# Minibinder design against an Ereboglobus phosphoribosyltransferase domain-containing protein

The target is a phosphoribosyltransferase domain-containing protein from Ereboglobus.

Target sequence: MTPLAFEMISARLRAWQFPGGIDGVVGIASGGVVPAALAAHQLGVGMRVIALNYRDEKNEPRHAEPVLLGSAPDLGAWKRVLLVDDVWVSGKSWRAARALLPETIEVLPFVMKGKVDFALISDINGCVMWPWKTYPQTE

Starting binder: MSKEEIEDKVWDILAENADDDEKAIEEIAEVAKKGGKRVQKIVLKYLADYGPEAGNAGDEMIYVLKEIKKRVPDIDKKLADKYINLLKEYIRR

Modelled complex:
Amino acid sequence: MTPLAFEMISARLRAWQFPGGIDGVVGIASGGVVPAALAAHQLGVGMRVIALNYRDEKNEPRHAEPVLLGSAPDLGAWKRVLLVDDVWVSGKSWRAARALLPETIEVLPFVMKGKVDFALISDINGCVMWPWKTYPQTE
Amino acid sequence: MSKEEIEDKVWDILAENADDDEKAIEEIAEVAKKGGKRVQKIVLKYLADYGPEAGNAGDEMIYVLKEIKKRVPDIDKKLADKYINLLKEYIRR
């Protein structure tokens, strides 16, 4: 895994051309919470969190679609939001979260890493270590 | 194939088969079967690393690792079990 320096991420965020007119940011917990906070801070807007549960009530892995953990966030008067995740491979988590937000709100994607044009990092092969996470040793 | 090319191939399989877990697993298993022991080690490690990288992927990668262990006859089963157990401990935190 490639460790990423927070300074590199911060520099890329400062240079990133976010969509205009964003009223707020929604982070997909747990991996998207810090990315959402960073985006919200740079945009000067508030943030909310939506949590999906990938484990059953015995803390064992789920094979089925993720389920809402708690309630969907109240987005108030927000009309145009940025929905943020850490990694986009297929977009399954992002689309599941989008489906739980009102259809009347315009929702735009932003992720830290993926092979998509809304990913901050699309030029690093292999898995990365985010500076805000602790990782198991797999070697 | 380089390590990076193998990792990109596994990424692409996962990305292209989001709605078909069986197809994704079968294609990854074929990469491992055809590639031999070096490729198998890279595939197992990549799946184990991807779970923690993408915060919502850990449970899915445990399932994928278990299926690869069953479907690839010459896989290092001790290594696969090591990674499965590391992921289980990680997601319990």

All structures here are computed, and every statement about binding comes from scoring a predicted interface, with nothing measured.

## D19T, E53V and N56Q

The starting binder is the first baseline. Its loop residue Asp19 has no lasting target contact, while Asn56 rests against target Tyr54. Glu53, in helix 3, forms a salt bridge with target Lys113, touches Val87 and Cys127, and hydrogen bonds with Val128 and Trp130.

The candidate scores far below the baseline and cannot be placed reliably on the target. Valine is too short and nonpolar to do the work of Glu53, a plausible cause, although the other changes may contribute.

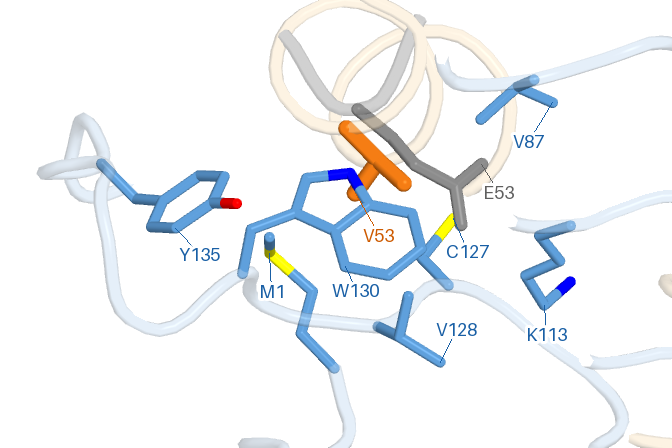
E53V near target Val87, Lys113, Cys127, Val128 and Trp130, with the old side chain gray, the new one orange and target residues blue. Only one of the repeated predictions is pictured each time, with dashes for its possible hydrogen bonds; the discussion ignores those that don't recur across predictions.

## A54Y

Binder Ala54 sits in the loop after helix 3, against target Val87. Tyrosine here is predicted to diminish binding, and the complex has no dependable arrangement. The likely reason is that a large ring cannot fit where a methyl group meets the target.

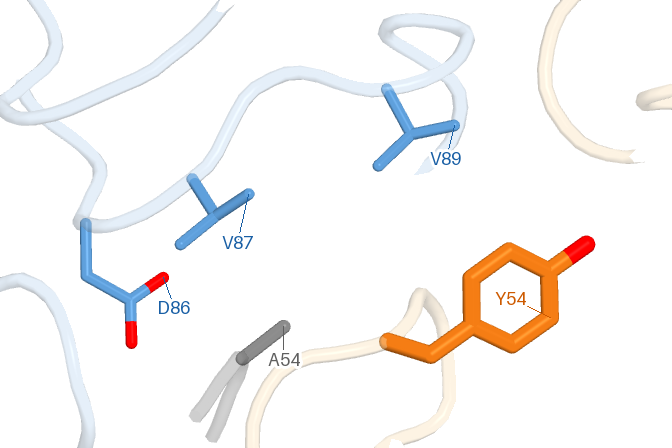
A54Y laid onto the earlier design's pose, beside target Asp86, Val87 and Val89.

## W11M, L14Q and D49S

In helix 1, Trp11 covers target Val87, Val89, Gly114 and Lys115, and Leu14 grazes Val89 and Ser90. Asp49, in helix 3, touches target Met1 and Cys127 and hydrogen bonds to Thr138.

Predicted binding is much weaker, with no trustworthy placement of the binder. Losing the broad tryptophan ring and a neighboring leucine may strip a hydrophobic patch, but the effect of Ser49 cannot be separated out.

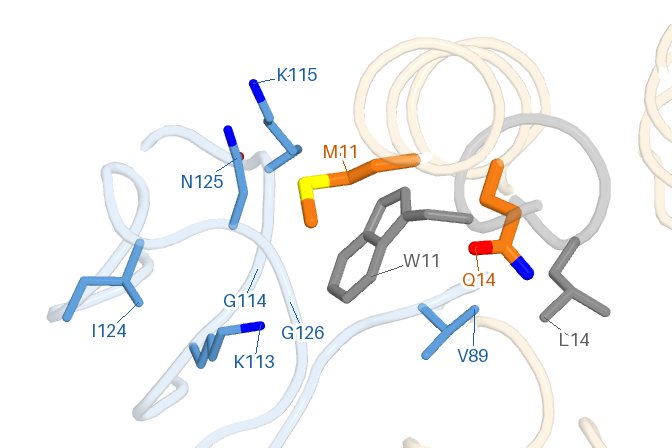
W11M and L14Q near target Val89, Lys113, Gly114 and Lys115.

## D49M, N56F and I91Y

This candidate replaces Asp49, the partner of target Thr138, and Asn56, the neighbor of target Tyr54. It also changes Ile91 in helix 5, which touches target Arg55 and bonds to it through the backbone.

It falls far below the baseline, and its position on the target is uncertain. All the new side chains are larger, so crowding is possible, though no single change can be blamed.

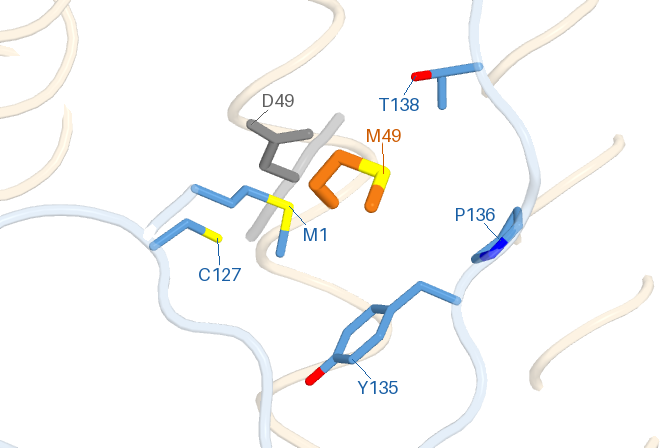
D49M among target Met1, Cys127, Tyr135, Pro136 and Thr138.

## K45R

Lys45, in helix 3, hydrogen bonds to target Thr138. With arginine, predicted binding is essentially unchanged, and the baseline stays. Arg45 keeps the bond and lies along target Thr138 and Glu139, while binder Ile91 loses its bond to target Arg55. One long, positive side chain seems to serve as well as the other.

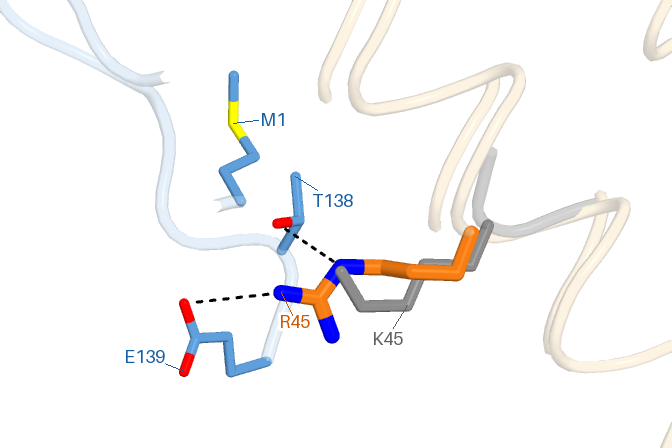
K45R beside target Met1, Thr138 and Glu139.

## Y83L

Tyr83, in helix 5, leans on target Thr138 and hydrogen bonds to its backbone. The leucine candidate scores level with the baseline. Leu83 makes no regular target contact, and binder Lys45 also lets go of Thr138, while binder Asp19 gains a salt bridge with target Arg95. The tyrosine's contacts appear dispensable.

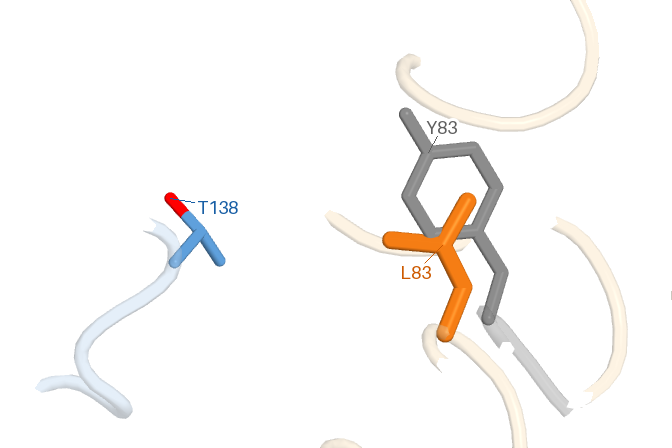
Y83L next to target Thr138.

## I62V

Ile62, in helix 4, has no consistent contact with the target. Shortening it to valine makes little difference to predicted binding. Val62 touches target Pro61, binder Lys66 pairs with target Glu60, and binder Arg93 bonds to the backbone of target Thr134. Additional contacts evidently need not bring a predicted gain.

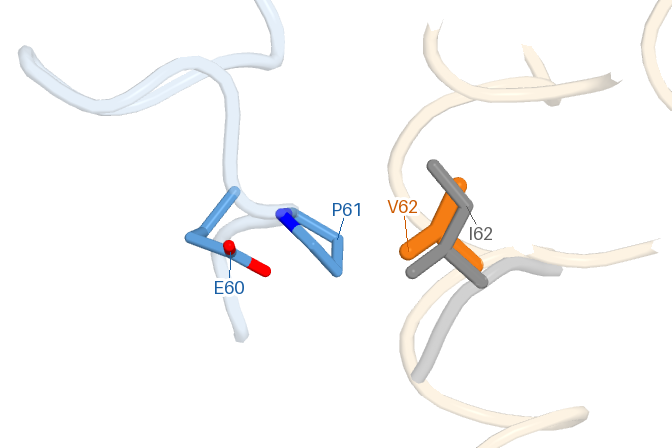
I62V near target Glu60 and Pro61.

## L86S

Leu86, in helix 5, rests on target Thr138. Serine scores about the same. It only brushes target Pro136 and Gln137, and binder Lys45 and Asp49 both lose their bonds to Thr138. This suggests that the starting binder depends little on these contacts with the target's tail.

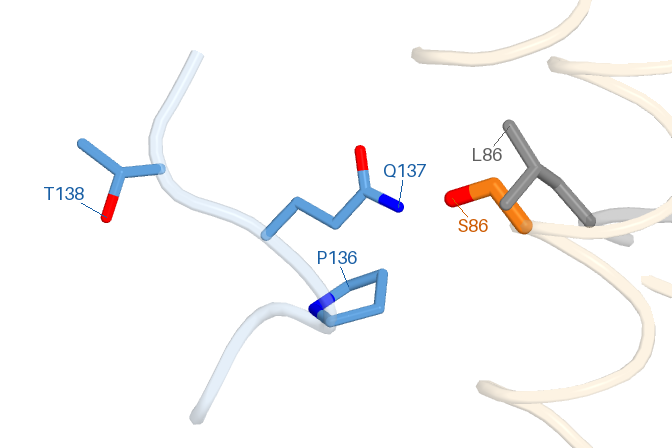
L86S beside target Pro136, Gln137 and Thr138.

## D12H

Asp12, in helix 1, forms a salt bridge with target Lys115. Predicted binding is weaker with histidine. His12 makes no sustained contact, and binder Trp11 slips off target Val87 and Gly114. The negative charge probably helps seat helix 1 in this design, which is still the baseline.

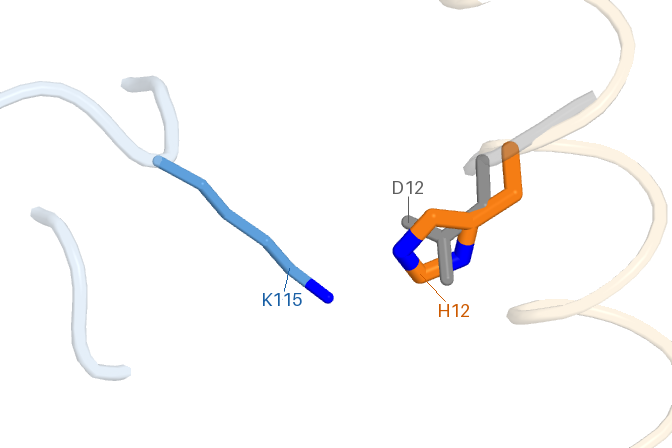
D12H near target Lys115.

## D49N, P52M and L86I

In helix 3, Asp49 contacts target Met1, Cys127 and Thr138, while Pro52 lies against target Tyr135 and Pro136, with a backbone bond to Lys133. Binder Leu86 meets target Thr138.

Together the changes are predicted to boost binding greatly, and this candidate becomes the baseline. Asn49 stays against target Met1 and Cys127 but drops the Thr138 bond. Met52 reaches target Met1 as well as Tyr135 and Pro136, and Ile86 spans Pro136 and Thr138. Elsewhere, binder Asp21 gains a salt bridge with target Lys92, and binder Tyr83 leaves Thr138. Better nonpolar coverage around Pro136 is a reasonable explanation, but no change is tested alone.

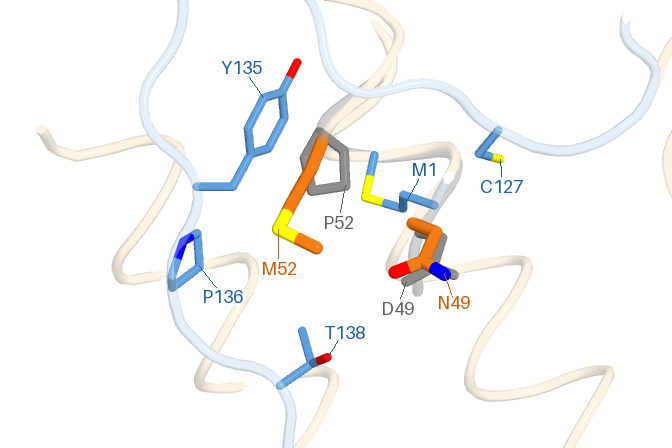
P52M and D49N among target Met1, Cys127, Tyr135, Pro136 and Thr138.

## E53M, A54S and N56D

In the baseline, Glu53 pairs with target Lys113 and bonds with Val128 and Trp130. Ala54 touches target Val87, and Asn56 touches target Tyr54 and bonds to the backbone of Ala29.

The candidate scores on a par with the baseline and is not kept. Met53 gives up the salt bridge but lies against target Val87, Lys113, Cys127, Val128 and Trp130, so nonpolar contact may compensate. Ser54 stays on Val87. Asp56 bonds to target Tyr54 and Ser93, though it sits near the like charges of Asp85 and Asp86. Gains and losses could be cancelling.

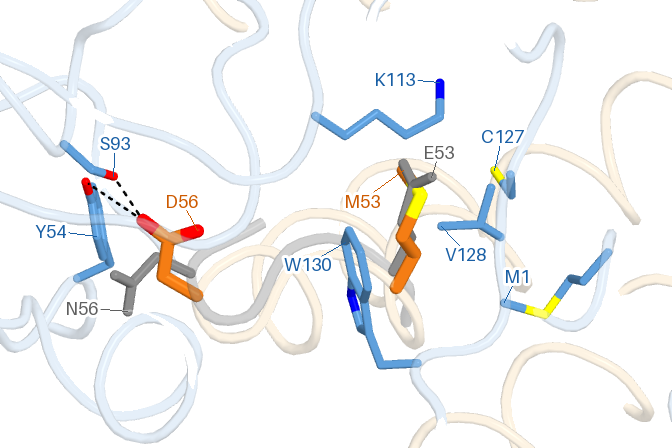
E53M and N56D with target Tyr54, Ser93, Lys113, Cys127, Val128 and Trp130.

## K45D, E53M and G55S

Binder Lys45 now forms a salt bridge with target Glu139, and Glu53 has its own with target Lys113. Gly55, in the loop, bonds through its backbone to target Asp86.

Predicted binding holds steady, so the baseline remains. Asp45 puts a negative charge near Glu139, and Met53 again fills the site beside Lys113. Ser55 keeps the Asp86 bond and adds one to the backbone of target Gly31. Methionine at 53 thus seems tolerable with different accompanying changes.

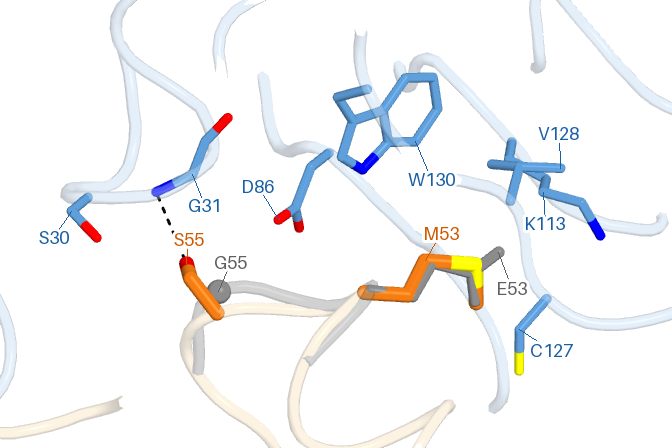
E53M and G55S near target Gly31, Asp86, Lys113, Val128 and Trp130.

## D12N, Y50D and E53D

Asp12 only skims target Lys115 in this baseline. Tyr50, in helix 3, covers target Val89, and Glu53 extends to target Val87, Lys113 and Val128.

This combination is predicted to diminish binding sharply. Asn12 bonds to Lys115, but Asp50 hardly reaches Val89. Asp53 keeps the Lys113 salt bridge while losing Val87 and Val128. Shorter reach at 53 and a charge replacing the ring at 50 are both plausible causes, and the salt bridge is evidently not enough.

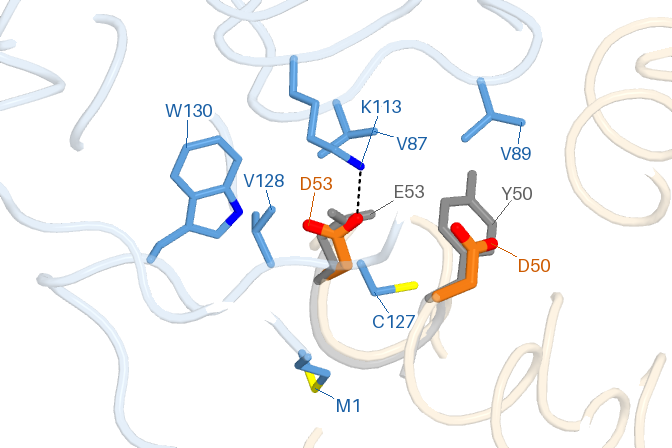
E53D and Y50D near target Val87, Val89, Lys113, Cys127 and Val128.

## E53Q

This change keeps the shape of binder Glu53 but removes the charge that pairs with target Lys113. The candidate scores far below the baseline.

Gln53 retains nearly the same contacts, with a neutral hydrogen bond replacing the salt bridge. Binder Asn56 and Tyr63 lose their bonds to target Ala29 and His63. Since uncharged methionine is tolerated in other candidates, charge cannot be the whole story. A polar group in this site may need the salt bridge to repay the cost of shedding water, a cost methionine largely avoids.

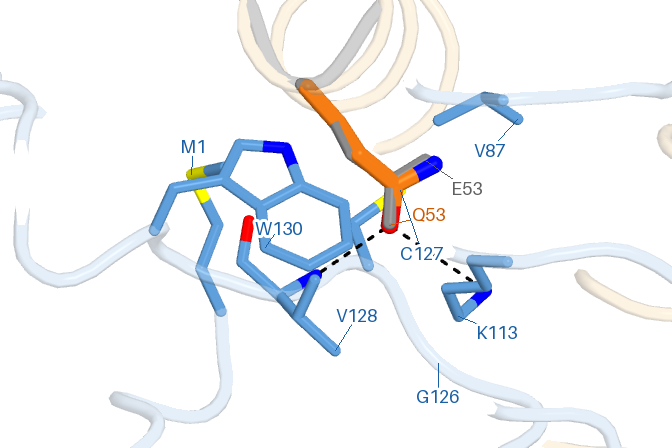
E53Q surrounded by target Val87, Lys113, Cys127, Val128 and Trp130.

## D21Y, K45N and M52L

Asp21, in helix 2, pairs with target Lys92, and Lys45 with target Glu139. Met52 touches target Met1, Tyr135 and Pro136.

There is no clear shift in predicted binding, and the changes are dropped. Tyr21 makes only glancing contact with target His63 and Lys92, and Asn45 bonds to the backbone of target Thr138. Leu52 keeps methionine's partners and regains the backbone bond to target Lys133. Leucine seems an adequate substitute, and neither salt bridge looks essential.

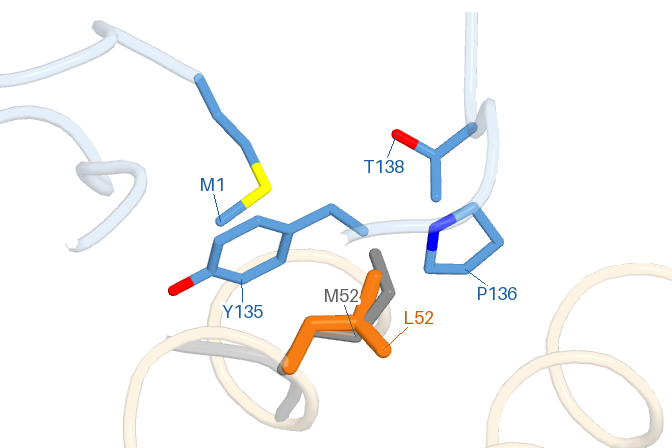
M52L beside target Met1, Tyr135, Pro136 and Thr138.

## R93Q

Arg93, the binder's last residue, hydrogen bonds to the backbone of target Thr134. Glutamine scores much like the baseline. Gln93 scarcely meets Thr134, while binder Tyr90 gains a bond to target Lys133. A bond from a flexible chain end may be worth little, or the new one may offset it.

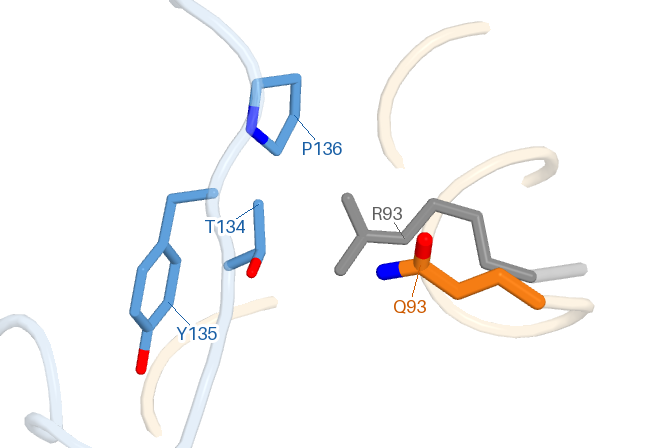
R93Q near target Thr134, Tyr135 and Pro136.

## A48L

Ala48, in helix 3, makes no persistent contact with the target. With leucine, predicted binding is stronger, and the candidate becomes the baseline. Leu48 reaches target Thr138, while binder Lys45 regains its bond to Thr138 and binder Arg93 adds one to target Thr134. The larger nonpolar side chain probably fills a gap and steadies the target's tail.

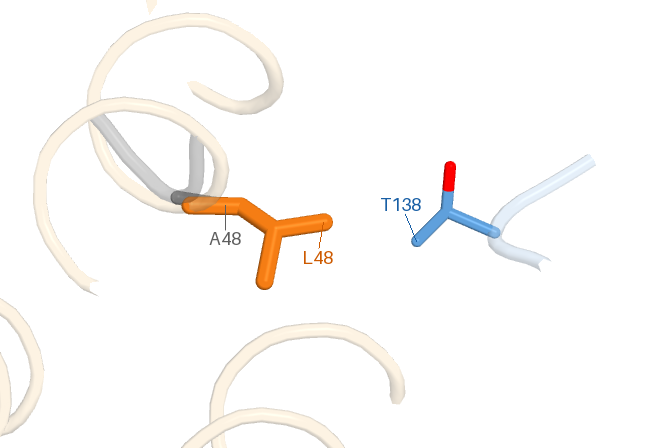
A48L next to target Thr138.

## W11F, E53Y and G55H

Binder Trp11 lies on target Val89 and Lys115. Glu53 holds its salt bridge to target Lys113 and its bonds with Val128 and Trp130, and Gly55 bonds to target Asp86.

The candidate scores below the baseline. Phe11 touches only Val89. Tyr53 hydrogen bonds to Lys113 but loses the Val128 and Trp130 bonds, and His55 trades Asp86 for target Ser30. Binder Asp19 and Asp21 also lose their salt bridges. Bulky rings at 53 and 55 may shift the binder, although the smaller ring at 11 could matter too.

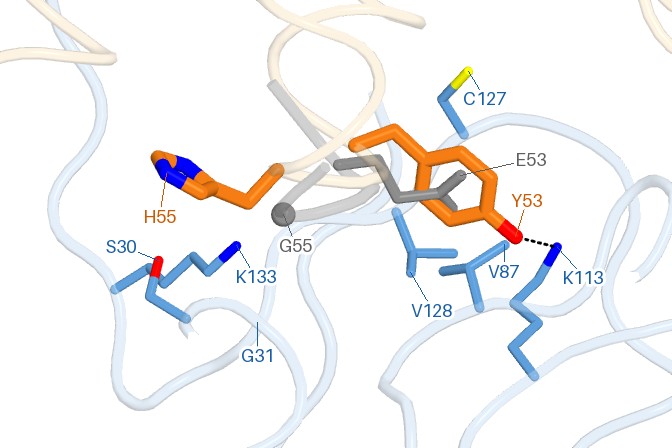
E53Y and G55H near target Ser30, Val87, Lys113, Cys127 and Val128.

## Y46L, L48I and R93K

In helix 3, Tyr46 rests on target Cys127 and Leu48 on target Thr138, while the terminal Arg93 bonds to target Thr134.

Predicted binding is about the same, and the baseline stands. Leu46 and Ile48 keep only faint contact, Lys93 disengages, and binder Trp11 moves from target Lys115 toward Cys127. The contacts do not explain why loosening position 48 costs so little.

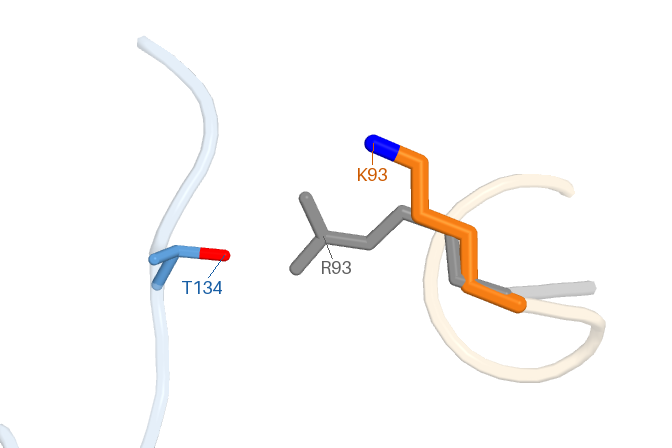
R93K beside target Thr134.

## The resulting design

The best design carries A48L, D49N, P52M and L86I. It scores far above the starting binder, and its interface is predicted with confidence.

Final binder: MSKEEIEDKVWDILAENADDDEKAIEEIAEVAKKGGKRVQKIVLKYLLNYGMEAGNAGDEMIYVLKEIKKRVPDIDKKLADKYINILKEYIRR

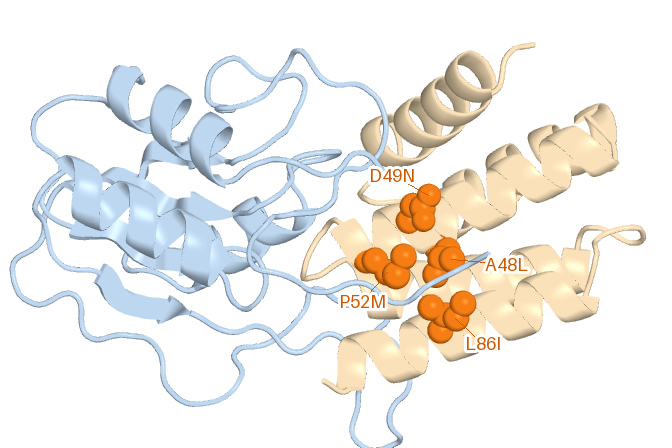
The whole final complex, with the target pale blue, the binder pale orange and side chains that differ from the start as orange spheres.

## What the target wants from a binder

The predictions favor an interface centered on the end of helix 3 and the following loop. Binder position 53 is best supported as glutamate, long enough to reach target Val128 and charged to pair with Lys113. Methionine is tolerated alongside other changes. Glutamine is strongly disfavored, and valine, aspartate and tyrosine appear only in lower-scoring combinations.

The loop appears to need compact residues: alanine or serine at 54 against target Val87, glycine or serine at 55 by Asp86, and asparagine or aspartate at 56 by Tyr54. Rings here are best avoided, most clearly at 54. The predictions also favor keeping binder Trp11 and Tyr50 over target Val89, though neither is tested alone, and Asp12 near target Lys115, at least in the starting design.

The predicted gains come with nonpolar side chains along target Tyr135, Pro136 and Thr138: leucine at 48, methionine or leucine at 52 and isoleucine at 86, accompanied by neutral Asn49. Only Leu48 shows its benefit in isolation. Binder positions 45, 62, 83 and 93 accept the substitutions tried, so the predictions favor protecting the central fit and covering the target's tail over adding polar contacts at the edges.